Designing a minibinder against an acyl-CoA N-acyltransferase

The surface this binder covers on its target, an acyl-CoA N-acyltransferase, is the exposed edge of a beta sheet together with the helices and loops on either side. The 63-residue minibinder lays its first strand along that edge, while its second strand and a helix reach the flanks. All structures and binding outcomes described here come from computer prediction, and none has been measured.

Target sequence: MSALPEILRLILGLAIYEKAPESAQATPALLKQNLFGAHPYAHTLLAFVDGKAVAIAMYFFNFSTWKGKPGLYLEDLFVEPEYRKMGIGKALFGELGRVAEVHECGRMDWSVLKWNQPSIDFYEKALGAFGMKEWEGMRLEEEGIKGLRRLRVPEATAPQ

Starting binder: DDDDEETEDKSILFIFNVNTEELPFAYILNEDDKSDDDIRVRLSKKLRKEARKQKKEIMKDVQ

Predicted starting complex, target first:
Amino acid sequence: MSALPEILRLILGLAIYEKAPESAQATPALLKQNLFGAHPYAHTLLAFVDGKAVAIAMYFFNFSTWKGKPGLYLEDLFVEPEYRKMGIGKALFGELGRVAEVHECGRMDWSVLKWNQPSIDFYEKALGAFGMKEWEGMRLEEEGIKGLRRLRVPEATAPQ
Amino acid sequence: DDDDEETEDKSILFIFNVNTEELPFAYILNEDDKSDDDIRVRLSKKLRKEARKQKKEIMKDVQ
């Protein structure tokens, strides 16, 4: 049992739960490079029960300019179905809270799919979180990012 | 050490941060998620050794 295969398995489990398994495109090499390389882009909590990896929380730090403080962004949280309702999700959030306090974070943020009412209920009722209804998430993917080259070099139309 | 007697009927949850050298945290799982009185298990020498062994095995492919 190794960290990279277990992280991948749990990420795939989340993608399946979110009804988008084909969206899980991470590889062991990408995770090794980007989580365990010289510049880790995210941090990972793994939860084990009786030697089995059964849950994951993946997070990174961002920044609140209004507070002048770091924030913690929760990218993934997943508990294997057989281990749900045993307090593991609460324990993971407890550890995330400790991490946020140690780093003096001013907020903790994450996204949740709108159809996932059980998770929304947990976040609101158990954690006291609230939805940020005034904001809209925006995204460019790789080709969109490459397209921004035209704004730096008006004559260059071919990506390199 | 007799810590096994106290936990024989219940599973132990270990939470590892794979990006730090922090010691794992251990919890006793309850079958009923309603227990807010879950007592964090003080890591005995045996549990601490087991947690470090598990983390070392898990991390060998990235260190």

Every mutation is in the binder. Each mutant is built on, and compared with, the current lead, which at first is the starting design.

1. What does N19V do? Binder N19 sits in the loop after the first strand, hydrogen-bonding to the backbone of target L35 and T44 and resting against H43. Result: The mutation is expected to reduce affinity, and the lead is unchanged. The binder can no longer be placed reliably on the target. Valine's side chain cannot form hydrogen bonds, so a polar anchor is probably lost.

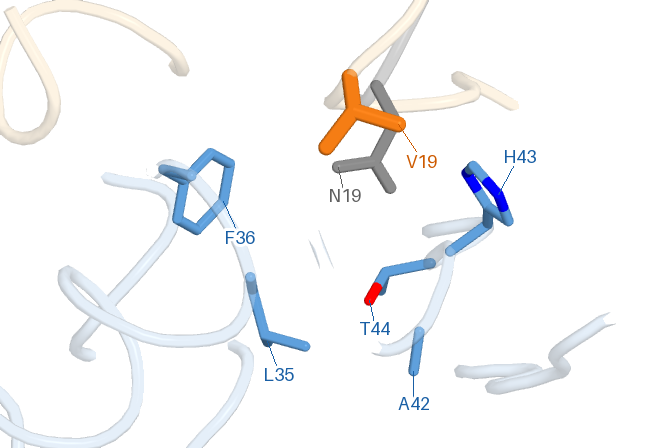
N19V near target L35, H43 and T44, with the old side chain in gray, the new one in orange and target residues in blue. Each close-up shows one of several predicted models, with close polar atoms joined by dashes; the description keeps to bonds found in a majority of the models.

2. How does Y27K + D61M fare? Binder Y27, on the second strand, touches target A91 and hydrogen-bonds to E95. Binder D61, in the tail, contacts target S2 and L4 and hydrogen-bonds to the backbone of A3 and L4. Result: Predicted affinity is about the same, so the pair is not kept. K27 finds no steady partner, while M61 lies against target A3, L4 and F36. Binder L13, I58 and V62 also lose contacts. New hydrophobic packing may offset the losses, but the two mutations cannot be judged separately.

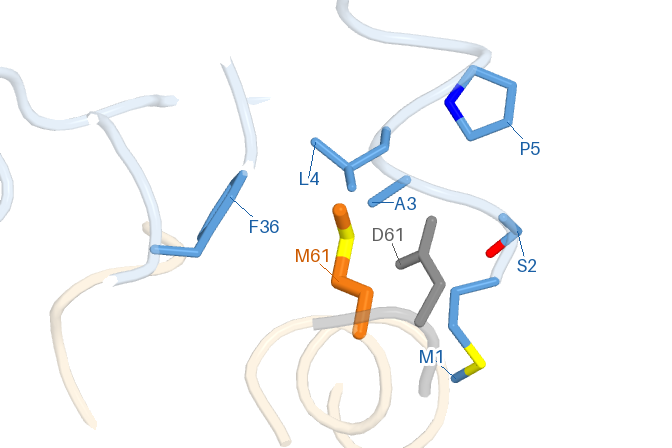
D61M beside target S2, A3, L4 and F36.

3. What about L13W + F16W, both on the first strand? Binder L13 contacts target A47 and I88, while binder F16 pairs with the backbone of target L46 and leans on F48. Result: Lower affinity is expected, and the starting design stays. No dependable bound arrangement emerges. One or both tryptophans may be too bulky to let the strands pair.

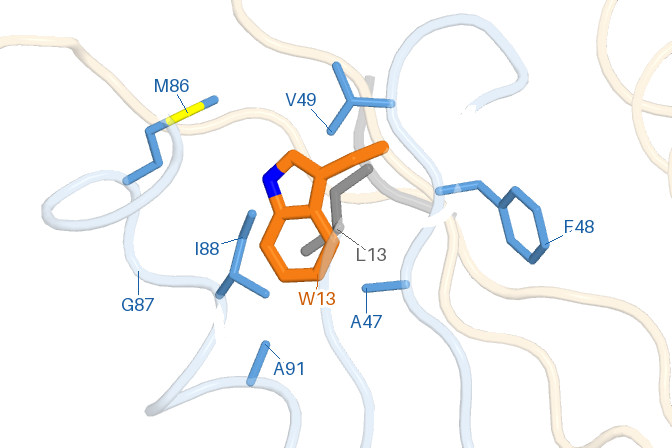
L13W with target A47, V49 and I88.

4. Does D33E make a difference? In a binder loop, D33 touches target K85 and M86 and hydrogen-bonds to the backbone of G87. Result: The mutation is expected to leave affinity essentially unchanged and is set aside. E33 touches only target K85, which suggests that the aspartate's other contacts contribute little.

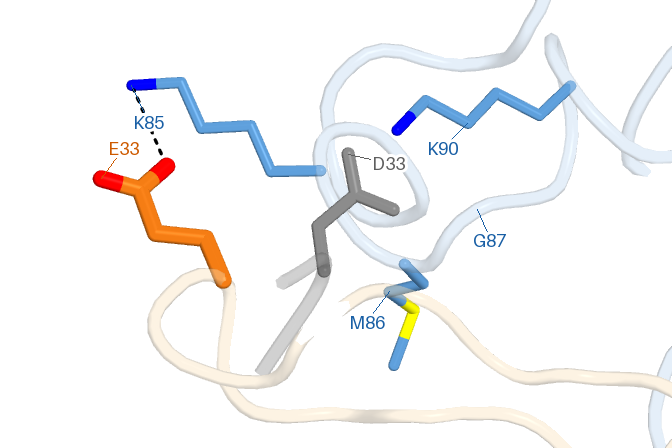
D33E next to target K85, M86 and G87.

5. What happens with L13N + I15Y? On the binder's first strand, L13 meets target A47 and I88, and I15 nestles among target A47, A91, L92 and E95. Result: This pair is expected to reduce affinity sharply and is dropped. The binder's position becomes uncertain. Asparagine puts a polar group on a greasy patch and tyrosine may crowd the target helix, so either could be responsible.

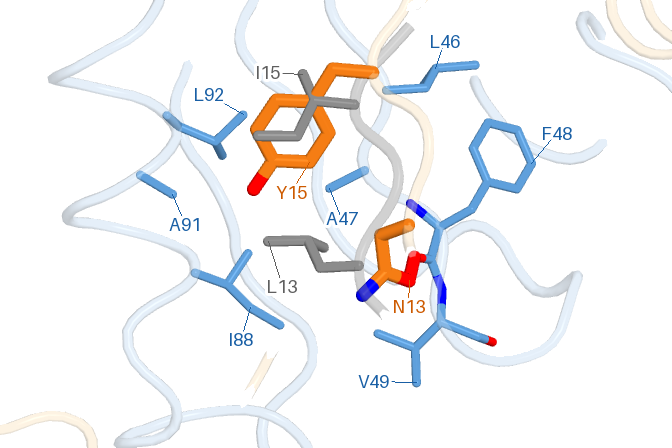
L13N and I15Y among target A47, I88, A91 and L92.

6. What is the effect of V18L? Binder V18, just past the first strand, contacts target F36, T44 and L46 and shares a backbone hydrogen bond with T44. Result: V18L is expected to enhance affinity greatly, and this mutant becomes the current lead. Leucine keeps the same partners, and binder I15 gains contact with target L45. The longer side chain probably fills this hydrophobic pocket more completely.

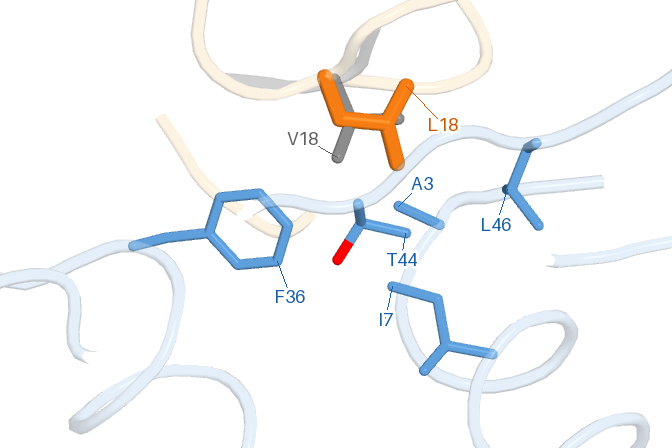
V18L with target F36, T44 and L46.

7. How does D33G + D38A compare? In the current lead, neither of these binder loop aspartates holds a lasting contact with the target. Result: Enhanced affinity is predicted, and both mutations are carried forward. G33 has no steady partner, but A38 settles against target G87. Nearby, binder D36 gains a backbone hydrogen bond with target G87, and binder D37 a salt bridge with target K90. The loop seems to rearrange, perhaps through added flexibility or less crowded negative charge, though neither mutation can be credited alone.

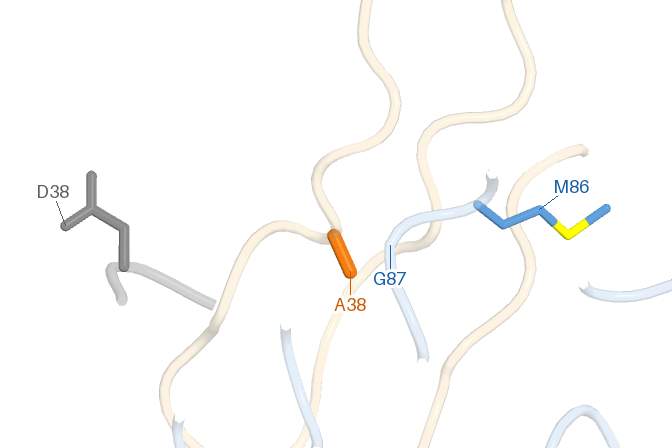
D38A near target M86 and G87, with the old binder laid onto the new pose.

8. What does L18F do? Binder L18 occupies the pocket formed by target F36, T44 and L46. Result: A large drop in affinity is expected, so leucine stays. F18 keeps those partners and also reaches target A3, while binder N19 trades its hydrogen bond to the target L35 backbone for one to H43. The ring is probably too large and nudges its neighbor out of place. Touching more of the target need not mean fitting it better.

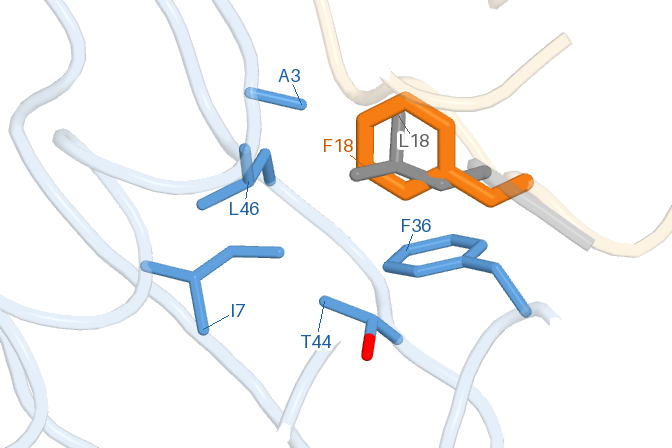
L18F with target A3, F36, T44 and L46.

9. What follows from E57Q + D61P? E57, in the binder's helix, only grazes target M1 and S2. Binder D61 hydrogen-bonds to target S2 and the backbone of A3 and L4. Result: The pair is expected to reduce affinity and is not adopted. Q57 and P61 make only glancing contact with the target's N-terminus, and binder V62 loses target F36. A likely cause is that proline cannot cap the start of the target helix as aspartate does, although E57Q may contribute.

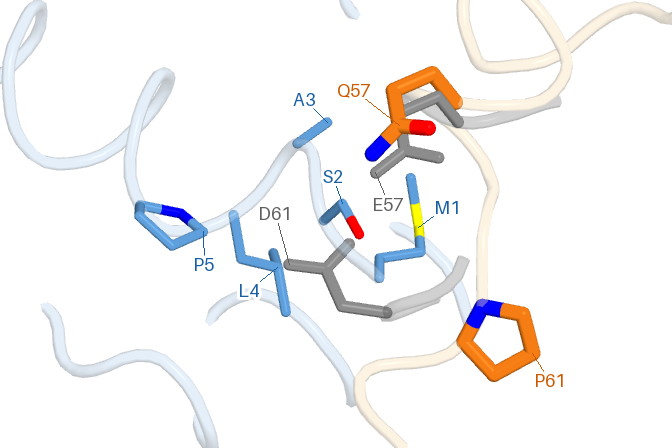
E57Q and D61P beside target M1, S2, A3 and L4.

10. How does V62W fare? Binder V62, near the end of the chain, rests on target L4 and F36. Result: Predicted affinity falls, and the lead stands. W62 keeps both partners and adds target A3, and binder E57 gains a hydrogen bond to the target M1 backbone. However, binder D61 loses its hydrogen bonds to target A3 and L4, so the large ring appears to dislodge the helix cap.

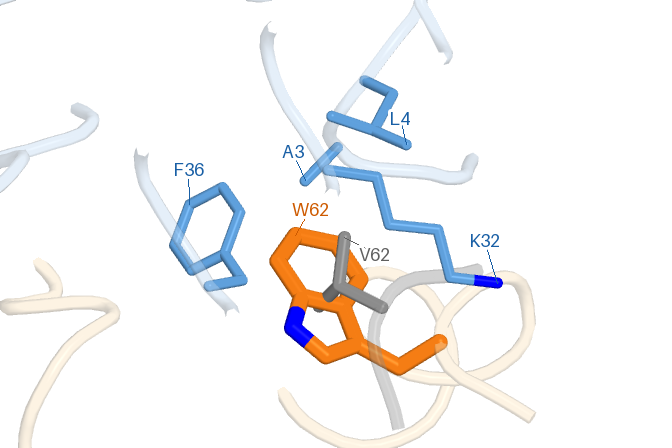
V62W with target A3, L4, K32 and F36.

11. What about S11Y + V62F? Binder S11, just before the first strand, brushes target V49 and D50, while binder V62 contacts target L4 and F36. Result: This mutant is expected to reduce affinity and is left behind. Y11 lies against target V49 and M86, and F62 against target L4, K32 and F36. Binder D61 again loses its bonds to the target backbone. The echo of V62W points to bulk at position 62, but the share due to S11Y is unknown.

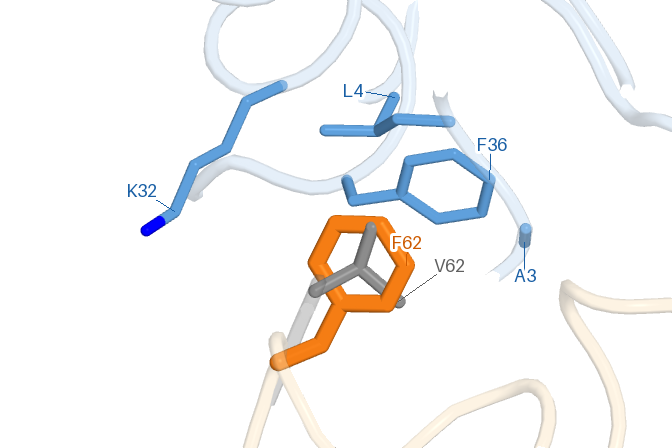
V62F with target A3, L4, K32 and F36.

12. What happens with L18Q + L29F? Binder L18 sits against target F36, T44 and L46, and binder L29, on the second strand, against target V49, M86 and I88. Result: Affinity is expected to fall steeply, and neither mutation is kept. The prediction does not settle on a trustworthy complex. Burying polar glutamine in a hydrophobic pocket is a plausible cost, and F29 may add crowding.

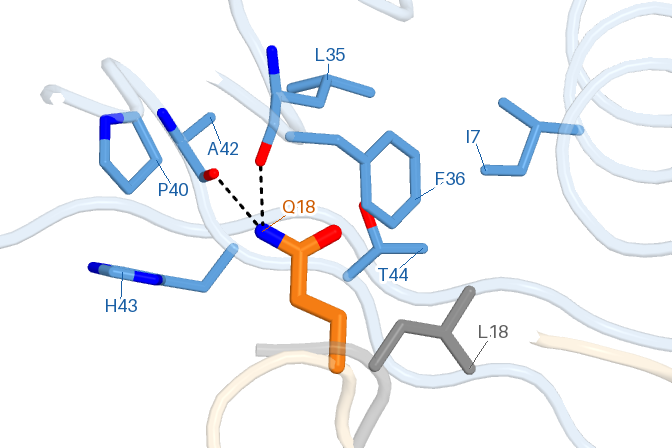
L18Q near target I7, L35, F36 and T44.

13. What is the effect of F25S? Binder F25, on the second strand, lies across target E95 and R98. Result: The mutation is expected to enhance affinity and joins the current lead. S25 forms a hydrogen bond with target E95. A small hydroxyl group probably suits this charged stretch of helix better than a nonpolar ring does.

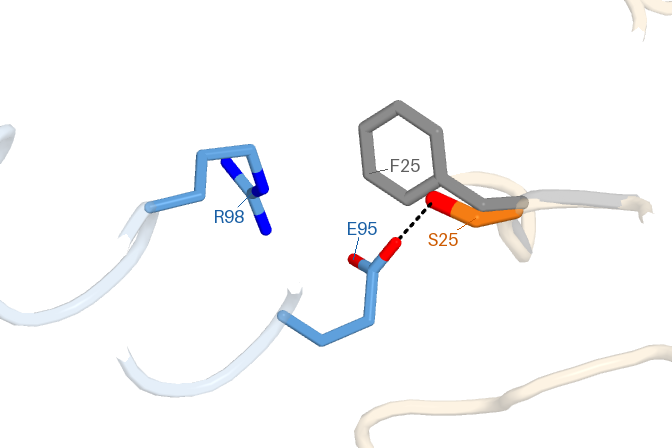
F25S opposite target E95 and R98.

14. Does F14W make a difference? Binder F14, on the first strand, shares a backbone hydrogen bond with target F48. Result: No clear change in affinity is predicted, so F14 remains. W14 keeps that bond, though binder S11, L13 and Q54 lose contacts with target D50, A47 and F48, respectively. This position appears to work mainly through its backbone, which would explain the tolerance.

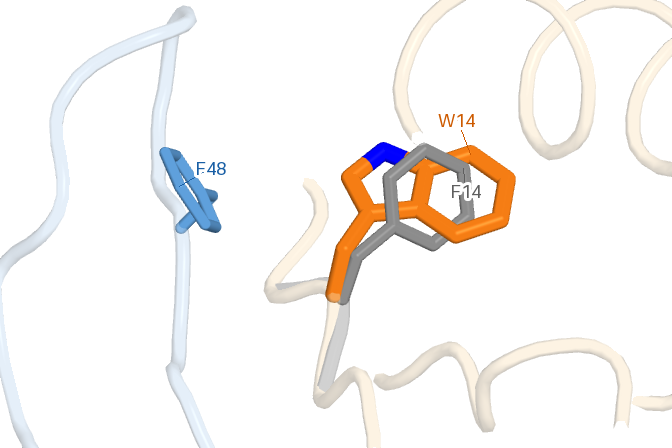
F14W beside target F48.

15. How does F16I + D36Y compare? Binder F16 pairs with the target L46 backbone and touches F48. In the binder's loop, D36 has a backbone hydrogen bond with target G87 and a salt bridge with K90. Result: Reduced affinity is expected, and the lead is retained. I16 keeps the same partners, but Y36 shifts to target V49, M86 and I88, and binder L13 and L29 lose contacts on that patch. Tyrosine may be giving up a salt bridge only to compete with existing packing, although F16I could also matter.

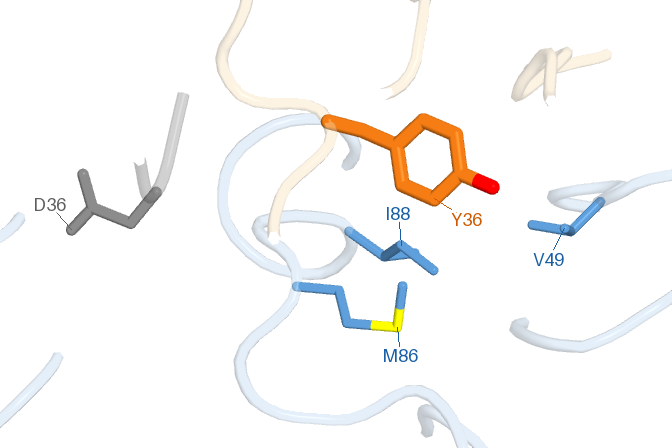
D36Y near target V49, M86 and I88, with the old binder laid onto the new pose.

16. What does E57Y do? From the binder's helix, E57 makes only faint contact with target M1 and S2. Result: Affinity is expected to hold roughly steady, and the mutation is not taken up. Y57 rests against target M1, while binder S11 loses its hydrogen bond to target D50. Packing against a chain end, which is often mobile, probably offers little.

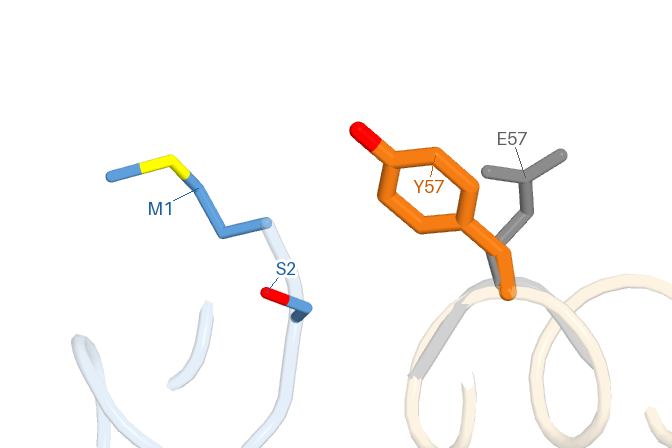
E57Y next to target M1 and S2.

17. How does S11N fare? In the current lead, binder S11 hydrogen-bonds to target D50. Result: The mutant is about level with the lead in predicted affinity, and serine stays. N11 only skims target D50, and binder I15 gains contact with target A47. This peripheral hydrogen bond seems dispensable.

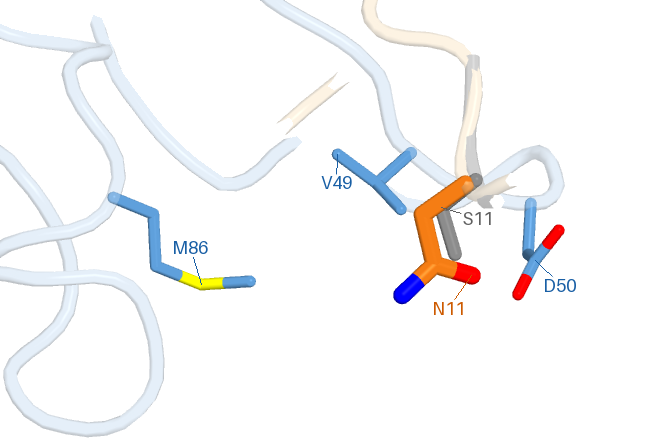
S11N near target V49, D50 and M86.

The best design in the series carries V18L + F25S + D33G + D38A, which together are expected to enhance affinity greatly over the start. Its interface is predicted with confidence.

Final binder: DDDDEETEDKSILFIFNLNTEELPSAYILNEDGKSDDAIRVRLSKKLRKEARKQKKEIMKDVQ

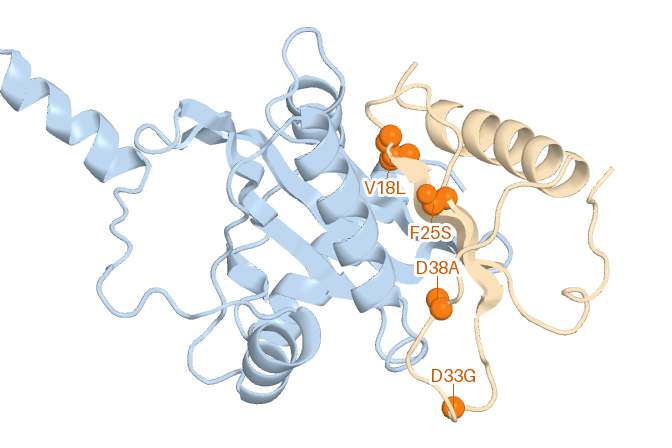
The whole final complex, with the target in pale blue, the binder in pale orange and the side chains that differ from the start as orange spheres.

The predictions favor a binder that pairs with the target's sheet edge through the backbone of positions 14, 16 and 18, supported by well-sized hydrophobic side chains. The clearest preference is at binder position 18, where leucine ranks far above both smaller valine and larger phenylalanine. Next to it, N19 supplies an amide for bonding to the target backbone. Binder L13, I15, F16 and L29 provide the surrounding packing, and every mutant that alters them has lower predicted affinity, although each is changed only as part of a pair.

On the flanks, the predictions favor a small polar residue at binder position 25 facing target E95, and a loop with G33 and A38 that presents acidic D36 and D37 to target K90. In the binder's tail, they favor compact valine at 62 beside a helix-capping aspartate at 61, though methionine at 61 is tolerated alongside Y27K. Binder positions 11, 14 and 57 allow some variation. The things to avoid are aromatic rings at 18 or 62, loss of the amide at 19 and, more tentatively, polar or oversized side chains in the hydrophobic center, proline at 61 and tyrosine at 36.